The chosen site on pseudouridine-5'-phosphate glycosidase posed a problem of mixed chemistry: a binder had to cover nonpolar side chains on several helices while accommodating the charged and polar groups around them.

Target sequence: MLEKYLDIHPEVAEAIANNRPVVALESTIISHGMPYPQNVETALKVEQTVRDAGAIPATIAIIKGRLTVGLTEEQVEFLGKEGLSVTKASRRDIPFIVAAGKTGATTVASTMILAAMAGIKVFATGGIGGVHRGAQQTFDISADLQELANTDVAVVCAGAKSILDLGLTREYLETFGVPVVGYQTDCLPAFYTRESDFSIDYRLDSSEAIATALNAKWGMGLKGGVVIANPIPEQYAMPKADIDAAIAQALAEAEQQGVGGKESTPFLLARVCELTGGNSLDSNIQLVLNNARLASGIARDLCAE

Starting minibinder, 74 residues in three helices: DERARFEEFAFTMMNIIAILVGNDSPYADLIIDAFEEYLEDQRENDFKDLEEFFEYAGSLVEELRREWERRQAR

This is the structural model for those sequences.
Amino acid sequence: MLEKYLDIHPEVAEAIANNRPVVALESTIISHGMPYPQNVETALKVEQTVRDAGAIPATIAIIKGRLTVGLTEEQVEFLGKEGLSVTKASRRDIPFIVAAGKTGATTVASTMILAAMAGIKVFATGGIGGVHRGAQQTFDISADLQELANTDVAVVCAGAKSILDLGLTREYLETFGVPVVGYQTDCLPAFYTRESDFSIDYRLDSSEAIATALNAKWGMGLKGGVVIANPIPEQYAMPKADIDAAIAQALAEAEQQGVGGKESTPFLLARVCELTGGNSLDSNIQLVLNNARLASGIARDLCAE
Amino acid sequence: DERARFEEFAFTMMNIIAILVGNDSPYADLIIDAFEEYLEDQRENDFKDLEEFFEYAGSLVEELRREWERRQAR
């Protein structure tokens, strides 16, 4: 029945059939995360990182009406070139994108759905909660959180992408009993920062301990996912120099150069971005690679039972 | 293209503001004010056909400002 709609790459299918570790990866980073060709290069680098860590990567998307688990390099290239014209597909979009024969980049919710259909238990992403983009963004966040409550996939991420998303995320996960596991941390990270005011439910310090807990959860028939909060590596967190110091420097430079009036605001913001955000794309990439490594370890330990 | 670069910059700044708010930085208010002024300028002069994006960005920054104010009152 699912074969009518679902294409699983032969390598991924073979891995699943032989109880070998597989890690699901989302496609929105390709189509909506960065410009071509960097988006494709990054996606392939994430896949290679999963392989280097001993697991099989499965990037997930809807390709020309087909639920596709394990994209080929050609399909990754296709999504990368299409970019922002590709529809973001959440749960409610899936049947209509399929029926129309169209292509969709999968959100956290839809990536979890397709991963579960294929039998993949672990999914690596950058962060949950999404980026706010109006009313549709709000619906996507709620759909992601609902999917975490109902779908048996562990999601490795660096927390929520914004402090605003942390509050909503934490409240929802608590209400629906979705465990939040801190990997070697006692608090929920906030994407580019390793810490936040929000607690986690359980700290576990190894992929083996996480895999044991996941096996217990699903072995007892307790449905739903688990958030595995993995802080960004310290060297890639916001610059070692205080962000406040960068702002102070930008202000001093504006005064020194005599920038004033209407031009002072653009100068300040551009300079703050340069002093703090010059590594933000690289930091995002490293954050995702870090999550991919942990997800691969968890997937390996799930297979070892 | 210029629109993609503007959007990337705007998202970067919103992320920076979120971090400043979460860290209780004394510069949060300053950067929020600067970014709101920047968005209004861009809307009027360079990117007036991106109204949906500007409404989104303005709403997000206002939520960040409210969160900042809530944190300062605690």

At the outset, the binder's first two helices lay against target residues including Ile247, Leu269 and Cys273, while its third reached Arg133, Leu164 and Asp197. All structures and effects on binding described here were computed, not measured. Each set of mutations was made on the working design, meaning the best binder so far.

The first design changed asparagine 45 to serine, glutamate 63 to glutamine and arginine 71 to methionine. Predicted affinity was essentially unchanged, so the starting sequence remained the working design. In helix 3, position 71 traded a salt bridge with target Asp197 for packing against Arg133, and position 63 let go of target Leu164. Position 45 stayed off the interface. New contacts along helix 1 may have offset the losses.

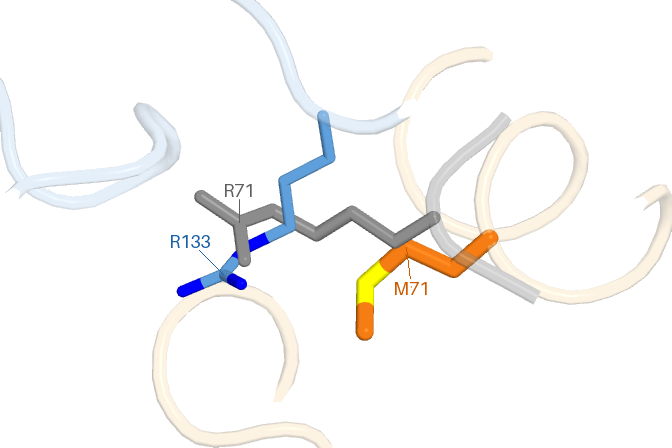
Arginine 71 to methionine beside target Arg133, with the old side chain gray, the new one orange and the target blue. Dashes in these pictures mark polar contacts in a single prediction; only those that persist from model to model count as bonds in the text.

Mutating phenylalanine 9 to histidine, leucine 20 to alanine and tyrosine 56 to glutamine gave a poorer predicted binder, which was set aside. His9 kept target Leu269 and Cys273 but lost Ala270, Ala20 only grazed target Ile243, and Gln56 gave up the tyrosine's contacts with target His32 and Arg133. The binder also shifted, perhaps because nonpolar packing was thinned in several places at once.

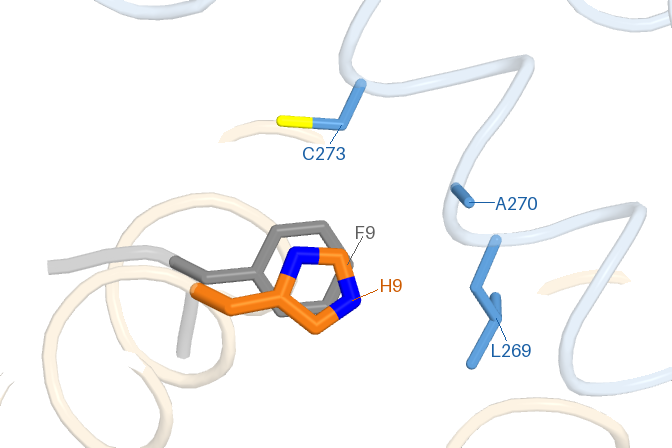
Phenylalanine 9 to histidine, with target Leu269, Ala270 and Cys273.

Next came phenylalanine 11 to glutamate, tyrosine 27 to tryptophan and alanine 34 to tyrosine, which together were expected to hurt and were dropped. In helix 2, Trp27 kept the old packing and added a hydrogen bond to the backbone of target Asp244. Tyr34 met target Thr265 and Leu268 instead of Leu269, possibly crowding binder Glu37, which stopped packing against Thr265. Glu11 brought a charge against the target's nonpolar Leu281, another plausible cost.

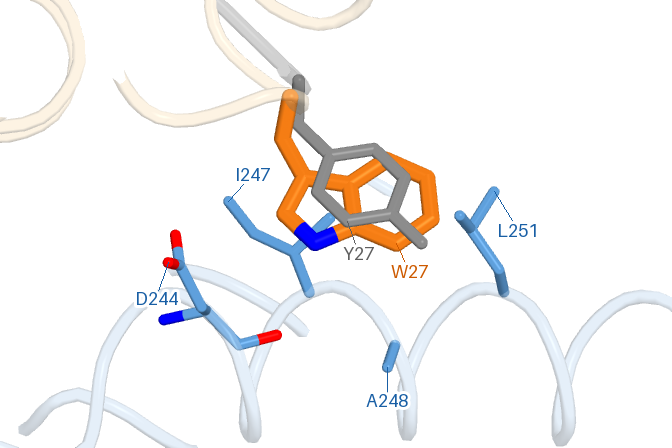
Tyrosine 27 to tryptophan, with target Asp244, Ile247, Ala248 and Leu251.

With leucine 20 to methionine, asparagine 45 to arginine and leucine 64 to alanine, predicted affinity decreased, and the working design stood. Met20 covered target Ile243 and Ile247 as leucine had, and Arg45 found no partner. The likeliest cause lay in helix 3, where Ala64 no longer reached target Leu164.

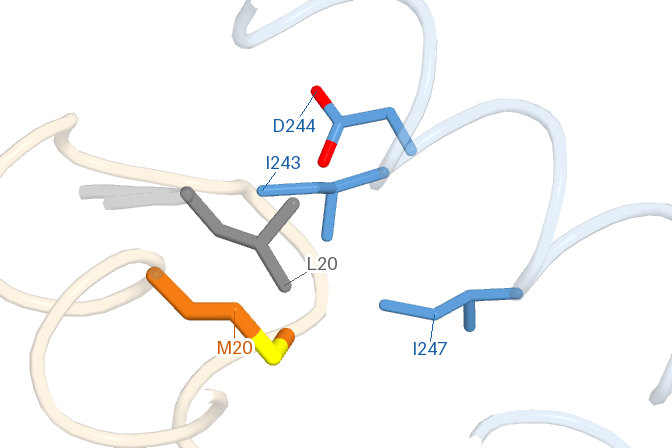
Leucine 20 to methionine, with target Ile243, Asp244 and Ile247.

Changing glutamate 8 to methionine, asparagine 15 to valine and arginine 66 to glutamate was predicted to stabilize the complex, and this became the working design. Glu8 had only brushed target Pro35, whereas Met8 nestled among Met34, Pro35, Gln38 and Leu281. Val15 turned a glancing contact with target Tyr192 into packing against Tyr192 and Ser280. Since position 66 made no lasting contact, the gain probably came from giving helix 1 nonpolar side chains to match these largely nonpolar partners.

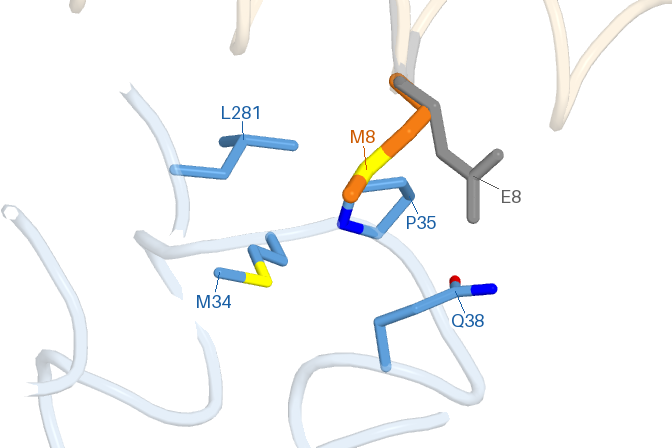
Glutamate 8 to methionine, with target Met34, Pro35, Gln38 and Leu281.

A design with aspartate 41 to serine, leucine 64 to valine and arginine 74 to serine was a far poorer predicted binder and was discarded. Leu64 had by now settled against target Ile163, which the shorter valine missed, and Ser74 lost the salt bridge to target Asp197. Either loss could have mattered, while position 41 had no stable contact before or after.

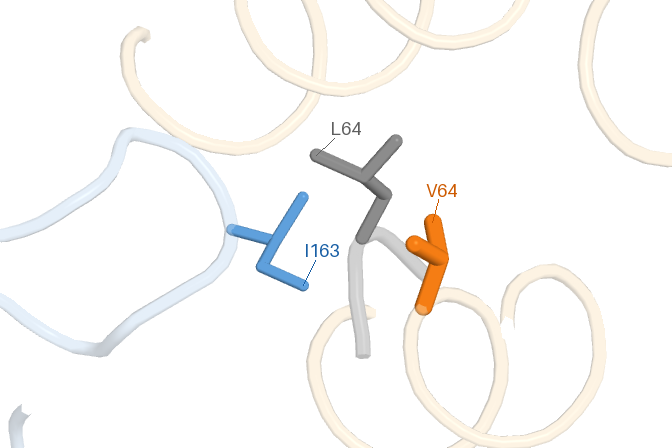
Leucine 64 to valine, with target Ile163.

The mutations methionine 8 to tyrosine, aspartate 24 to glutamine and glutamate 63 to glutamine were expected to reduce affinity and were not kept. Tyr8 held target Pro35, Gln38 and Leu281 but lost Met34, and binder Thr12 slipped off target Gly277 and Leu281. Positions 24 and 63 remained marginal, suggesting that a rigid ring fitted less well than flexible methionine.

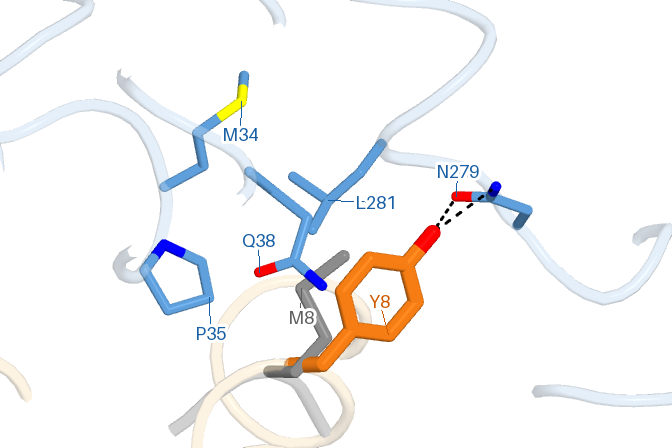
Methionine 8 to tyrosine, with target Met34, Pro35, Gln38 and Leu281.

After alanine 4 to glutamine, methionine 14 to glutamate and glycine 22 to alanine, predicted affinity increased, and all three were carried forward. The contacts did not explain why. Positions 4 and 22 still only skimmed the target, near Tyr36 and Thr193 respectively, and position 14 had no regular partner. Alanine favors a helix more than glycine does, so Ala22 may have steadied helix 1.

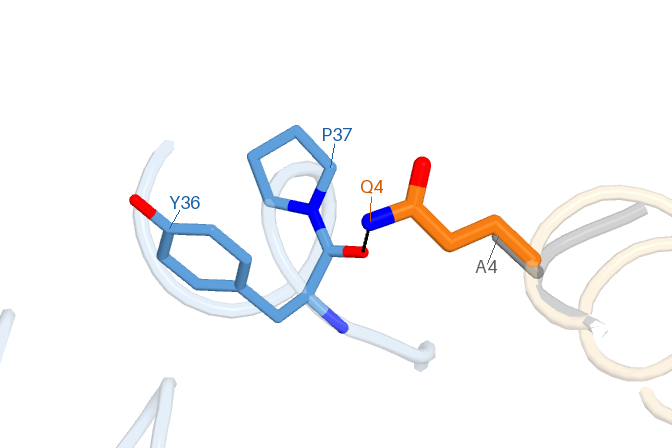
Alanine 4 to glutamine, with target Tyr36 and Pro37.

Combining methionine 8 to alanine, glutamate 62 to arginine and glutamate 66 to aspartate was predicted to destabilize the complex greatly, leaving the working design unchanged. Ala8 gave up target Pro35, Gln38 and Leu281, and the binder moved, forming a salt bridge from its Asp24 to target Arg133. Positions 62 and 66 had little or no contact to lose, which made the missing methionine the main suspect.

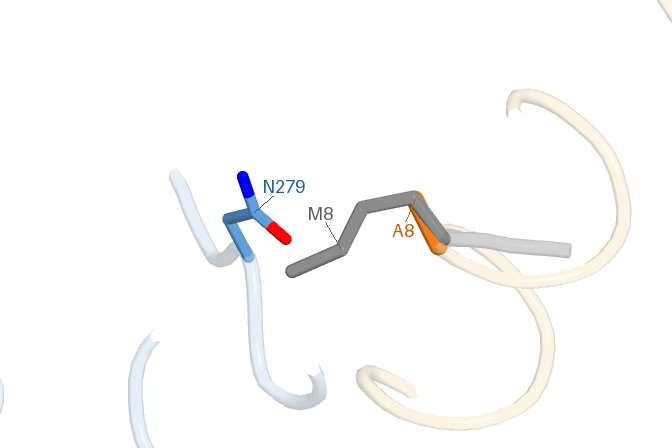
Methionine 8 to alanine, with target Asn279.

Another design changed leucine 20 to alanine, aspartate 46 to valine and leucine 60 to alanine. It was a better predicted binder and became the working design. Ala20 kept only a light touch on target Ile243 and Ile247, and positions 46 and 60 stayed off the interface. Elsewhere, binder Glu14 gained a salt bridge with target Arg133, while Ile16 and Ile19 reached target Cys273 and Met238, respectively. Helix 1 may have seated more closely. Ala20 had also appeared in a poorer design, so its value probably depended on the accompanying mutations.

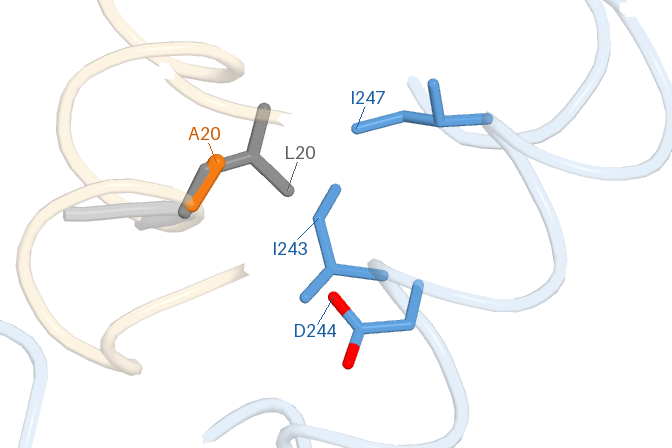
Leucine 20 to alanine, with target Ile243, Asp244 and Ile247.

Mutating phenylalanine 9 to glutamate, phenylalanine 11 to valine and isoleucine 19 to valine was expected to hurt severely, and the design was rejected. It could not be placed reliably on the target, so its contacts were unknown. Previously, Phe9 had covered target Leu269, Ala270 and Cys273, Phe11 the target's Gly33 to Pro35 loop and Leu281, and Ile19 target Tyr192, Met238 and Ser280. Shrinking all three while adding a charge plausibly removed too much nonpolar surface.

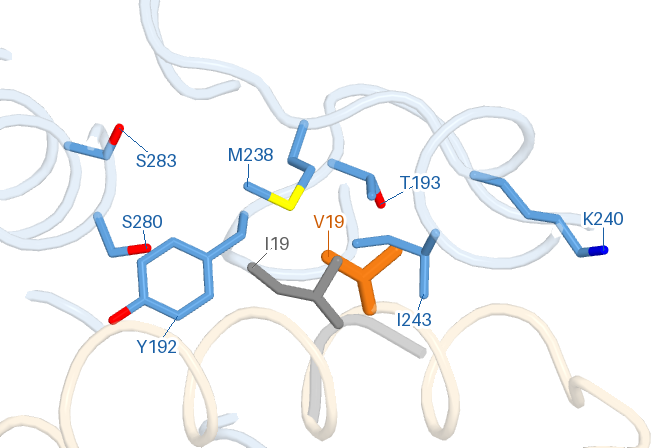
Isoleucine 19 to valine, with target residues including Tyr192, Met238 and Ser280.

With methionine 8 to isoleucine, phenylalanine 35 to methionine and glutamate 63 to arginine, predicted affinity decreased sharply, and none was retained. The shorter, branched Ile8 reached target Pro35 and Gln38 but not Met34 or Leu281. Position 63 moved from target Gln136 to Ile163, and position 35 still hardly touched target Leu269. Binder Glu14 also lost its salt bridge, which may have compounded the reduced packing.

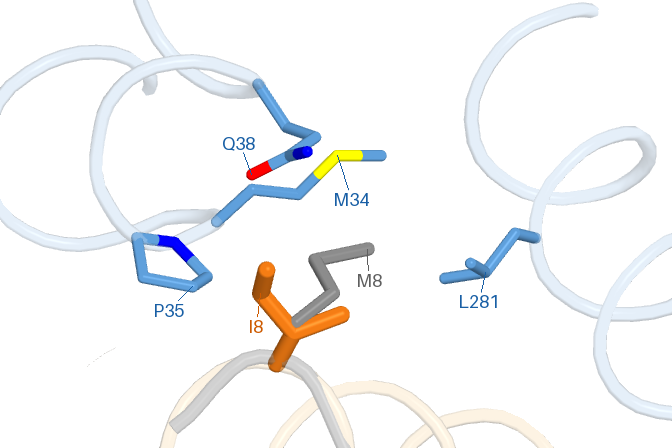
Methionine 8 to isoleucine, with target Met34, Pro35, Gln38 and Leu281.

Changing methionine 8 to tryptophan, phenylalanine 9 to tyrosine and aspartate 41 to asparagine gave a much poorer predicted binder, so the working design stayed. The contacts offered little explanation. Both new rings kept their predecessors' partners, and Tyr9 added a hydrogen bond to the backbone of target Ala270. Asn41 lost a faint contact with target Lys262, and binder Ile16 left target Cys273. Fitting a bulky indole or burying a hydroxyl may have carried a cost.

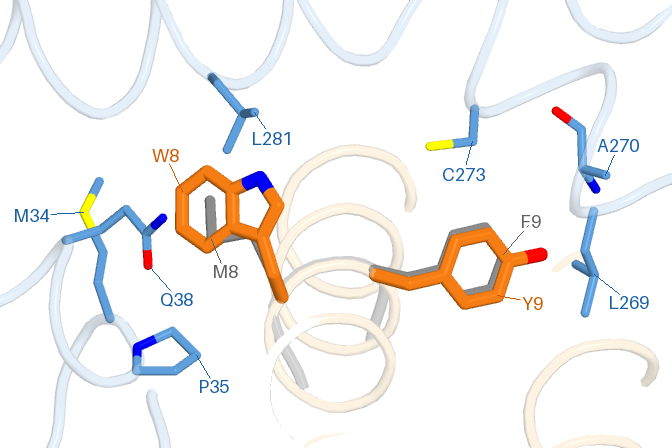
Methionine 8 to tryptophan and phenylalanine 9 to tyrosine, with target residues including Pro35, Leu269, Ala270 and Leu281.

The combination of methionine 8 to alanine, threonine 12 to glutamate and isoleucine 17 to leucine was expected to reduce affinity steeply and was not adopted. Glu12 exchanged threonine's packing against target Gly277 and Leu281 for hydrogen bonds to the backbone of Asn279, Ser280 and Leu281. Ala8 scarcely reached target Pro35, and position 17 remained out of contact. The new hydrogen bonds apparently could not repay the lost packing.

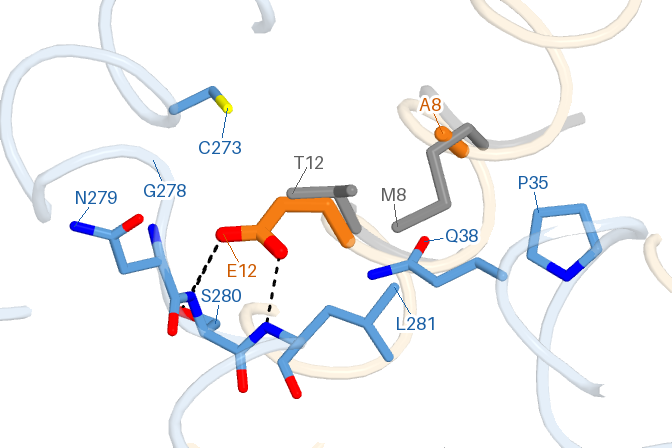
Threonine 12 to glutamate and methionine 8 to alanine, with target residues including Pro35, Asn279, Ser280 and Leu281.

The best design overall, a far better predicted binder than the start, carried Gln4, Met8, Glu14, Val15, Ala20, Ala22, Val46, Ala60 and Glu66, and its interface was modelled with confidence.

Final sequence: DERQRFEMFAFTMEVIIAIAVANDSPYADLIIDAFEEYLEDQRENVFKDLEEFFEYAGSAVEELREEWERRQAR

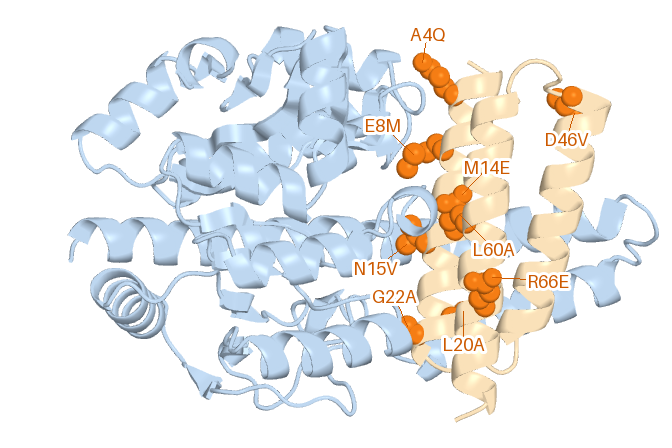
The final complex, with the target pale blue, the binder pale orange and the mutated side chains as orange spheres.

Against this target, the predictions favored a largely nonpolar face on binder helix 1. Flexible Met8 and aromatic Phe11 covered the target's Pro35 loop and Leu281, while Phe9 lay over target Leu269 and Cys273. Compact Thr12 and the branched Val15, Ile16 and Ile19 filled the surface around target Cys273, Ser280 and Tyr192. Helix 2 added Tyr27, Leu30 and Ile31 around target Ile247 and Leu251. Polar partners completed the interface, with binder Glu14, Ser25, Glu37 and Glu67 meeting target Arg133, Asp244, Thr265 and Ser162, respectively.

The predictions disfavored every design that replaced binder Met8, made Phe9 more polar or shortened Leu64, although mutations always came in groups and none was tested alone. On the whole, they favored preserving well-fitted nonpolar contacts over adding larger rings or extra hydrogen bonds.